A leucine, set between an isoleucine and a lysine on a short helical stretch, was the most distinctive residue of the site examined on the bacterial RNA polymerase subunit sigma-54. The binder was a nanobody of 119 residues, and each mutant was compared with the baseline, the best design up to that point. All structures and binding outcomes described here came from computation, and none was measured.

Target sequence: MTNLNKLYTLYDVHLQKEQEVLKDLLINHLPKEYTSKVILKLANDNITVDSQTVRNTKGGISKNILVFNAIIEIAKVYKDISNRLKKNLQTTDLKNNKKQ

Starting nanobody: QVQLVESGGGLVQAGGTLKLSCAASGSISGIKVMAWYRQAPGKQRELVASITDDGGTWYADSVKGRFTISKDNAENTLYLRMNSLKPEDTAVYYCKAHKYRNGRGGQYWGQGTQVTVSS

Here is the predicted structure of the unmutated complex.
């Protein structure tokens, strides 16, 4: 379970707009199976971590800027996917609807 | 210290299939990610596919739908099944392992296996 207040303190997220962005990304857009995606993303940058380190970072148990930023970037990718779905549904392309 | 040995490369016609293997040995406890890279002549080495110890996968766009990464934990062997091969897939393919232990990360490479796709 995400402890937003710990995260706000750990990463100096004090502006309400920034807090709302972080909350939205972590609560509404981070995929359930995020740990593998974060681990693979960091491995592409030659940074090796395990799944417990990723979970501890998301939970505010430990501070890790590189892992935290990777979590945020994964959540942003999934938010962009969600926004594209909304846009596609507004355009009402029958062929796309059948394949979606 | 981890030793990685690739095999299964060779010459194949376009549209063909190959299966690469990478056998891992030595101090393999703590490997968290294994990956396939490739390097074509005159190009930089590029990531093709990767897999976590719990089975999460990633693929480069150029190989999605054609290549499948997998591993056999009992045999400590990484695989790359390559279908619908194109001349553009011609490269030396390298196995890479990412090890994490005692708060320290390490990275290990195989020596590579040549894949040549003729038109």
């Amino acid at each position: 379970m995400t402890n937003l207040n710990k995260l706000y303190t750990l990463y100096d997220v004090h502006l309400q707009k920034e807090q709302e962005v972080l909350k939205d990304l972590l609560i509404n857009h981070l995929p359930k199976e995020y740990t593998s995606k974060v681990i693979l993303k960091l491995a592409n940058d030659n940074i090796t971590v395990d799944s417990q380190t990723v979970r501890n970072t998301k939970g505010g148990i430990s501070k890790n800027i590189l892992v935290f930023n990777a979590i945020i970037e994964i959540a942003k990718v999934y938010k962009d996917i969600s926004n594209r779905l909304k846009k596609n549904l507004q355009t009402t392309d029958l062929k796309n609807n059948k394949k979606q | 210290q981890v030793q990685l040995v690739e095999s299964g490369g060779g010459l194949v016609q376009a549209g063909g299939t190959l299966k690469l293997s990478c056998a891992a040995s030595g101090s393999i406890s703590g490997i968290k990610v294994m990956a396939w890279y490739r390097q074509a002549p005159g190009k930089q080495r590029e990531l093709v596919a990767s897999i976590t110890d719990d089975g999460g996968t990633w693929y480069a766009d150029s190989v999605k739908g054609r290549f499948t990464i997998s591993k056999d934990n009992a045999e400590n062997t990484l695989y790359l099944r390559m279908n619908s091969l194109k001349p553009e897939d011609t490269a030396v393919y390298y196995c890479k392992a990412h090890k994490y232990r005692n708060g320290r990360g390490g990275q290990y490479w195989g020596q590579g296996t040549q894949v040549t796709v003729s038109s």

Residues were numbered sequentially along each chain, not by an antibody scheme. The starting nanobody, the initial baseline, could not be placed reliably on the target.

The first mutant carried p.Val33Ile in CDR1, and predicted affinity fell. Isoleucine added one carbon to a branched, nonpolar side chain, but neither version gave a dependable complex, so no contacts could explain the loss.

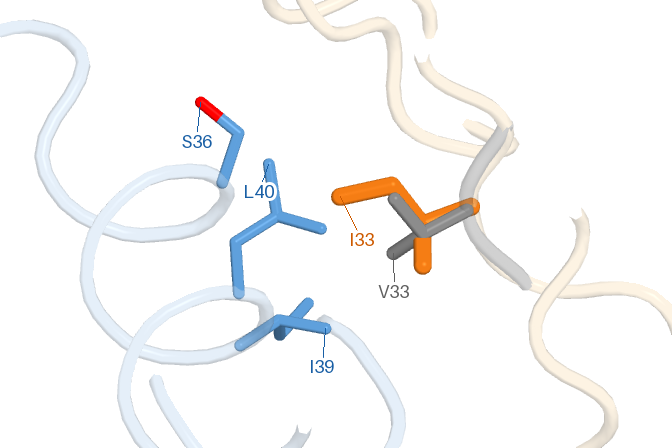
The p.Val33Ile change, with the old side chain in gray, the new one in orange and target Ser36, Ile39 and Leu40 in blue. Here and below, any dashes link polar atoms that lie close in one sampled model; some don't hold up in repeat predictions, and the text doesn't count them.

With p.Trp58Phe/p.Lys99Arg, predicted affinity rose. A credible complex emerged, in which Phe58 of CDR2 grazed target Leu40 and Arg99 of CDR3 just reached target Thr48. Such light contacts did not reveal whether the smaller aromatic ring or the broader cationic group was responsible. Both changes entered the baseline.

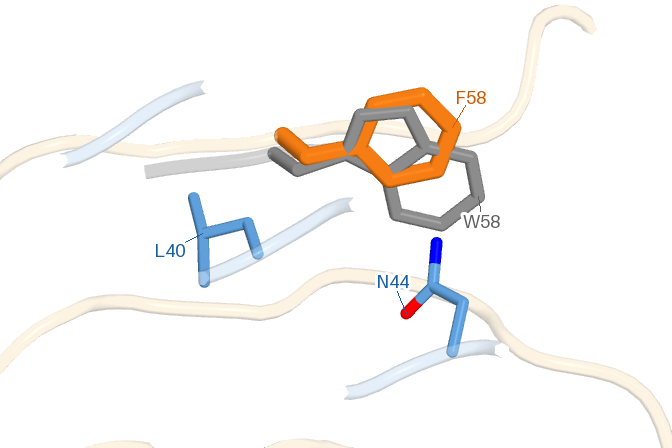
The p.Trp58Phe change, shown with target Leu40 and Asn44.

The pair p.Lys32Leu/p.Gly56Asp produced a large fall in predicted affinity. Binder Lys32 had lain at the edge of target Val49 and Asp50, and binder Gly56 close to target Ser36 and Leu40, but the mutant had no well-defined placement. A carboxylate may have been unwelcome beside the nonpolar target leucine, although this mutant could not separate the two changes.

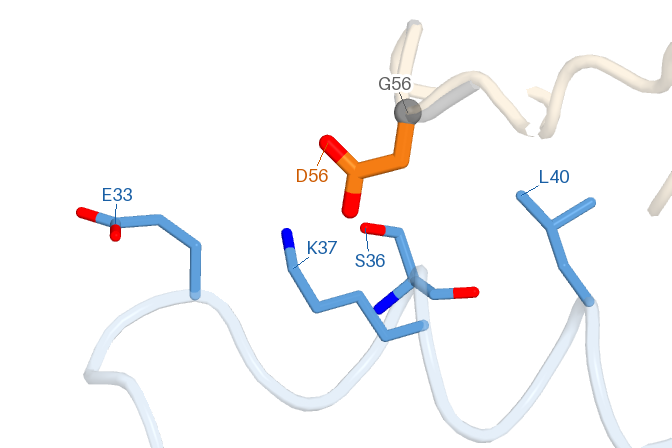
The p.Gly56Asp change near target Glu33, Ser36, Lys37 and Leu40.

Introducing p.Gly106Val into CDR3 raised predicted affinity. The glycine had brushed target Thr48, whereas the valine made no lasting target contact. Hydrogen bonds appeared elsewhere, from binder Tyr100 to target Thr53 and from binder Gln107 to target Thr48. Valine restricts the backbone more than glycine does, so it may have held the loop in a shape that presented these polar groups. The change was kept.

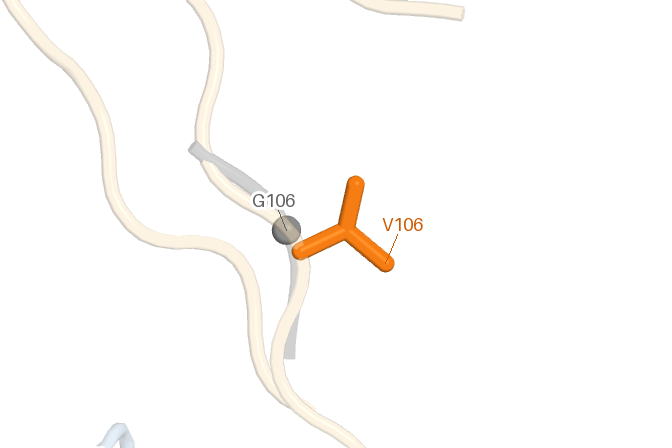
The p.Gly106Val change, with no target residue near enough to be drawn.

After p.Phe58Tyr, predicted affinity was essentially unchanged. Either ring made only glancing contact with target Leu40, and the added hydroxyl apparently found nothing useful to do. Phenylalanine remained in the baseline.

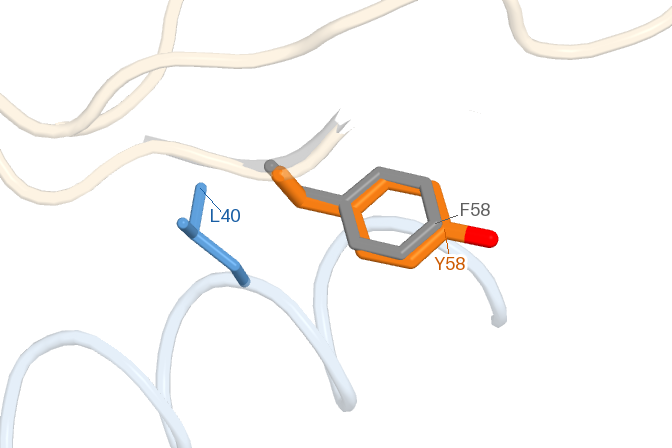
The p.Phe58Tyr change beside target Leu40.

For p.Val33Ala/p.Ser50Val, predicted affinity fell steeply. Binder Val33 had rested against target Leu40 and Ala43, while binder Ser50, in CDR2, had skimmed the same leucine. No trustworthy complex remained. Alanine may have left a gap over this hydrophobic patch, or valine may have fitted poorly where the small, polar serine had been.

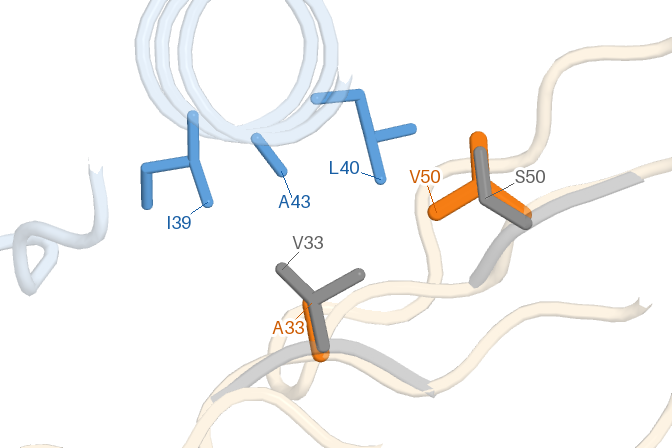
The p.Val33Ala/p.Ser50Val changes, with target Ile39, Leu40 and Ala43.

The mutant p.Thr52Met/p.Tyr100Phe showed a sharp fall in predicted affinity. In the baseline, Thr52 of CDR2 nestled against target Ser36, Ile39 and Leu40, and Tyr100 of CDR3 lay along target Thr48, Val49 and Asp50 while hydrogen bonding to target Thr53. Methionine brought a longer chain, phenylalanine lacked the tyrosine hydroxyl, and either could have explained why the nanobody lost its defined position.

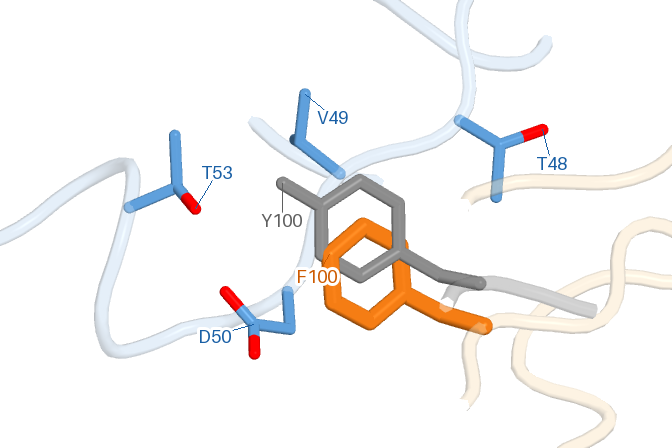
The p.Tyr100Phe change among target Thr48, Val49, Asp50 and Thr53.

When CDR2 received p.Ser50Asn/p.Asp54Gln, predicted affinity fell far below the baseline. The binding mode became uncertain, and with it the hydrogen bond from binder Asp54 to target Ser36 and the faint contact of binder Ser50 with target Leu40. Both replacements were larger, and glutamine also gave up a charge well suited to accepting a serine hydroxyl's hydrogen bond, but neither could be singled out.

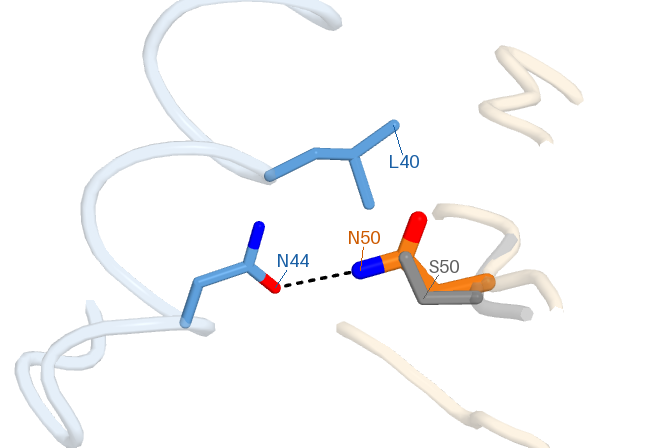
The p.Ser50Asn change, shown with target Leu40 and Asn44.

Shortening two side chains in that loop, through p.Thr52Ser/p.Asp54Gly, caused a large fall in predicted affinity. Serine lacked the methyl group that threonine could offer to target Ser36, Ile39 and Leu40, and glycine had no side chain to bond with target Ser36. Together these losses plausibly loosened the hold on the helix, and no convincing complex was obtained.

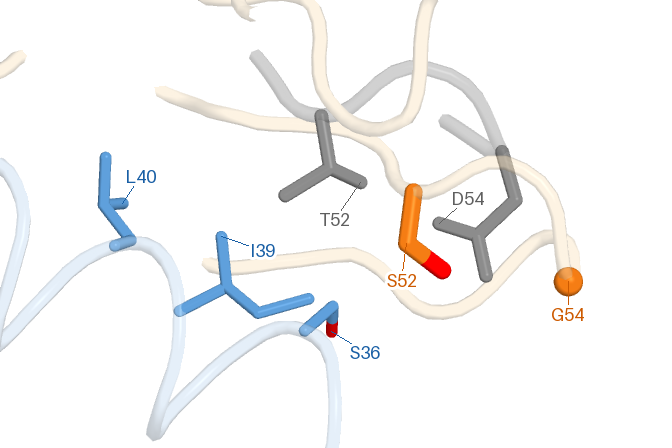
The p.Thr52Ser/p.Asp54Gly changes near target Ser36, Ile39 and Leu40.

On its own, p.Lys32Leu left predicted affinity about level. Leucine lay against target Asp50 as lysine had, suggesting that a positive charge was not essential there, although binder Tyr100 lost its hydrogen bond to target Thr53. The change was not adopted. It pointed to p.Gly56Asp as the likelier cause of the earlier paired loss, with the caveat that the baseline had since changed.

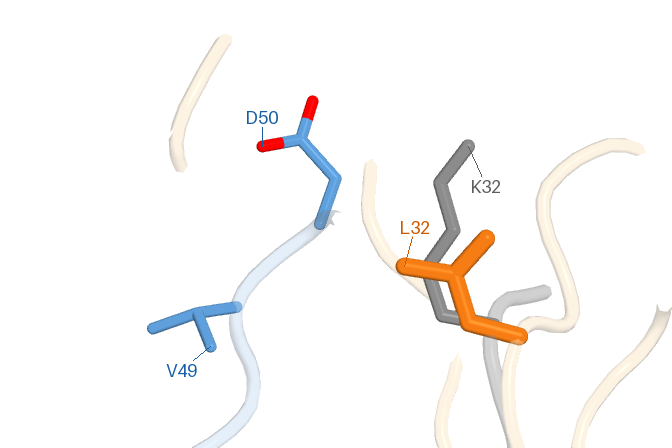
The p.Lys32Leu change beside target Val49 and Asp50.

With p.Thr52Pro, predicted affinity fell heavily. Threonine's contacts with target Ser36, Ile39 and Leu40 gave way to an unresolved arrangement. Proline removes both the hydroxyl and the backbone amide hydrogen, and its ring may have distorted CDR2.

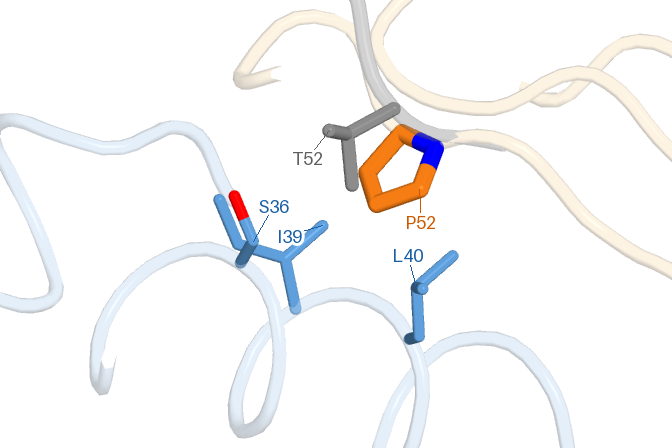
The p.Thr52Pro change, with target Ser36, Ile39 and Leu40.

The single change p.Ser50Asp brought a steep fall in predicted affinity. The binder serine had made only marginal contact with target Leu40, yet the aspartate mutant could not be positioned with any certainty. A likely reason was the cost of drawing a charged group out of water into a confined space beside a leucine.

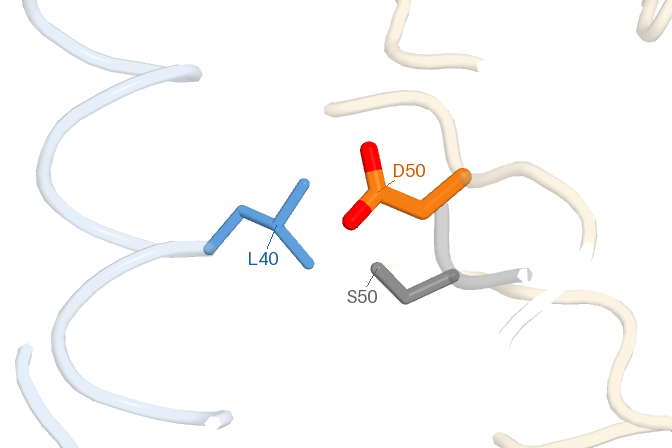
The binder's p.Ser50Asp change near target Leu40.

In the p.Thr52Val mutant, predicted affinity fell. Valine has nearly the shape of threonine and still sat against target Ser36, Ile39 and Leu40, so the contacts did not explain the result. The threonine hydroxyl may have supported the loop or interacted with water, since it made no modelled hydrogen bond to the target.

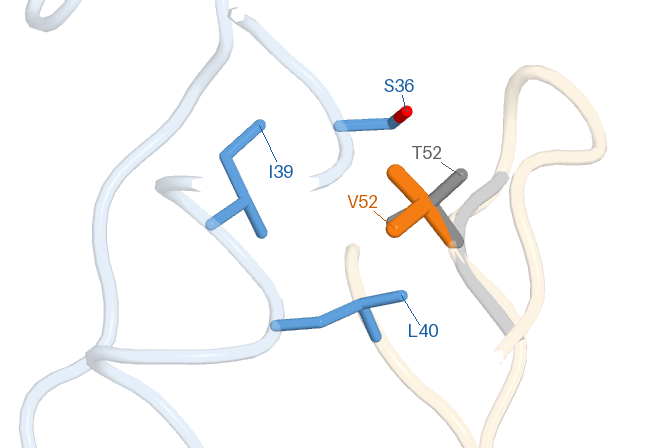
The p.Thr52Val change facing target Ser36, Ile39 and Leu40.

Following p.Gly56Val in CDR2, predicted affinity rose. Where glycine had scarcely reached target Ser36 and Leu40, valine pressed against both, apparently filling space over the helix without the charge that aspartate had brought. Binder Ser50 gained a hydrogen bond to target Asn44, and binder Phe58 settled onto target Leu40. In exchange, binder Lys32 eased away from target Asp50, and binder Thr52 from target Ile39. This mutant became the baseline.

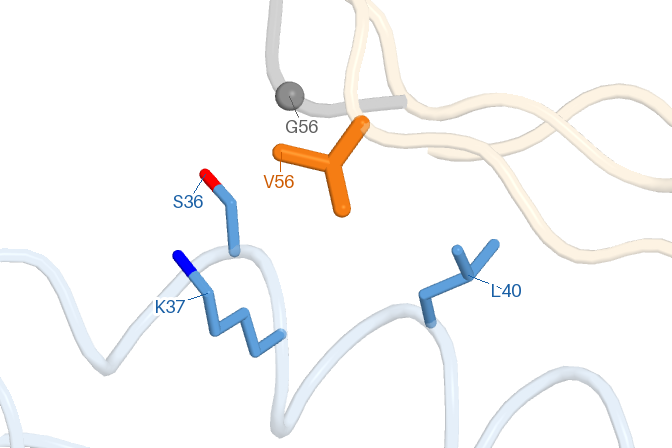
The p.Gly56Val change, shown with target Ser36, Lys37 and Leu40.

The combination p.Lys32Leu/p.Thr57Asn gave a rise in predicted affinity. Binder Lys32 had been only loosely associated with target Ile39, Val49 and Asp50, whereas leucine fitted closely against that aspartate. Binder Asn57 grazed target Leu40 much as threonine had, and binder Phe58 lost its close contact there. Because p.Lys32Leu alone had been neutral in an earlier baseline, the gain could have reflected the asparagine, the altered setting or the pair together. Both changes were retained.

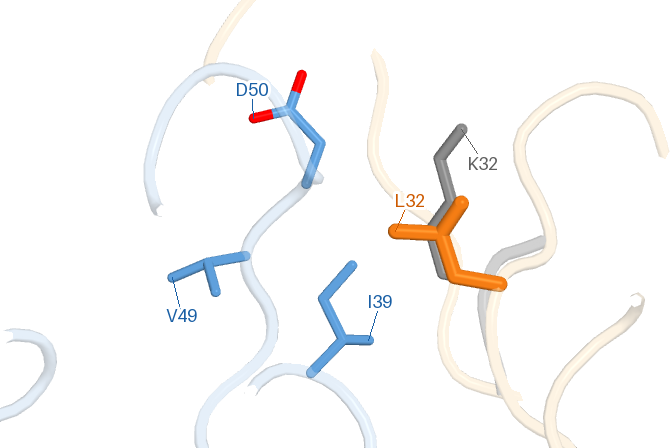
The p.Lys32Leu change near target Ile39, Val49 and Asp50.

With p.Thr52Leu, predicted affinity fell sharply. Threonine had lain against target Ser36 and Leu40, while leucine met target Ser36 and Ile39 instead. The bulkier side chain thus gave up the central target leucine, perhaps because it no longer fitted between CDR2 and the helix. Threonine was kept.

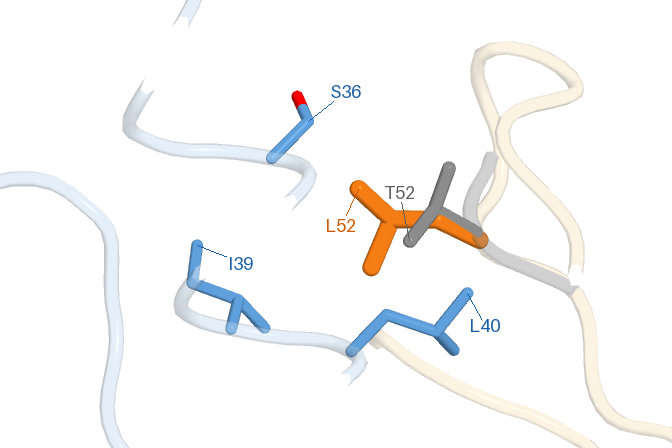
The p.Thr52Leu change beside target Ser36, Ile39 and Leu40.

The best design overall therefore carried p.Lys32Leu/p.Gly56Val/p.Thr57Asn/p.Trp58Phe/p.Lys99Arg/p.Gly106Val. Its predicted affinity was far above that of the starting nanobody, and its interface was modelled with confidence.

Final sequence: QVQLVESGGGLVQAGGTLKLSCAASGSISGILVMAWYRQAPGKQRELVASITDDGVNFYADSVKGRFTISKDNAENTLYLRMNSLKPEDTAVYYCKAHRYRNGRGVQYWGQGTQVTVSS

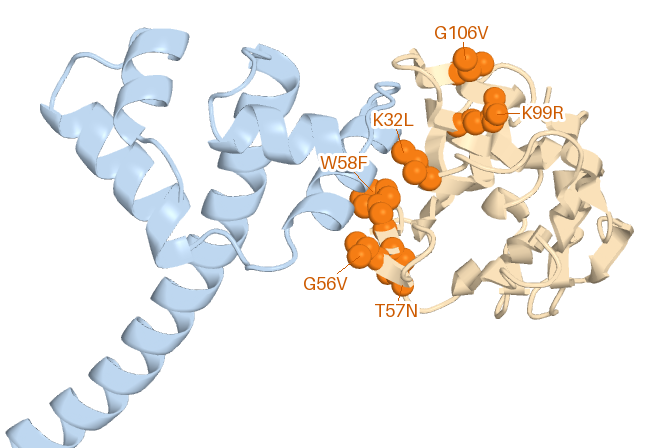
The whole final complex, with the target in pale blue, the binder in pale orange and the side chains that differ from the start as orange spheres.

The predictions favored a binder that surrounded target Leu40 with compact, branched side chains, supplied by Val33, Thr52 and Val56. These also covered target Ser36, Lys37 and Ala43 along the helix. Short polar side chains secured the margins, with binder Asp54 hydrogen bonding to target Ser36 and binder Ser50 to target Asn44, against which framework Leu47 also rested.

The adjoining target loop was met largely by CDR3 side chains able to form hydrogen bonds. Binder Lys96 bonded to target Asn46, binder His98 and Gln107 to target Thr48, and binder Tyr100 laid its ring along the loop while bonding to target Thr53. Valine at binder position 106 appeared to support this arrangement indirectly. Binder position 32, beside target Asp50, accepted lysine or leucine, and binder position 58 accepted phenylalanine or tyrosine.

The predictions disfavored aspartate at binder position 50, and probably at 56, both near target Leu40. Every mutant that replaced binder Val33, Ser50 or Thr52 fared worse, even when the replacement was conservative. Binder Asp54 and Tyr100 also seemed best preserved, although that evidence came only from paired changes.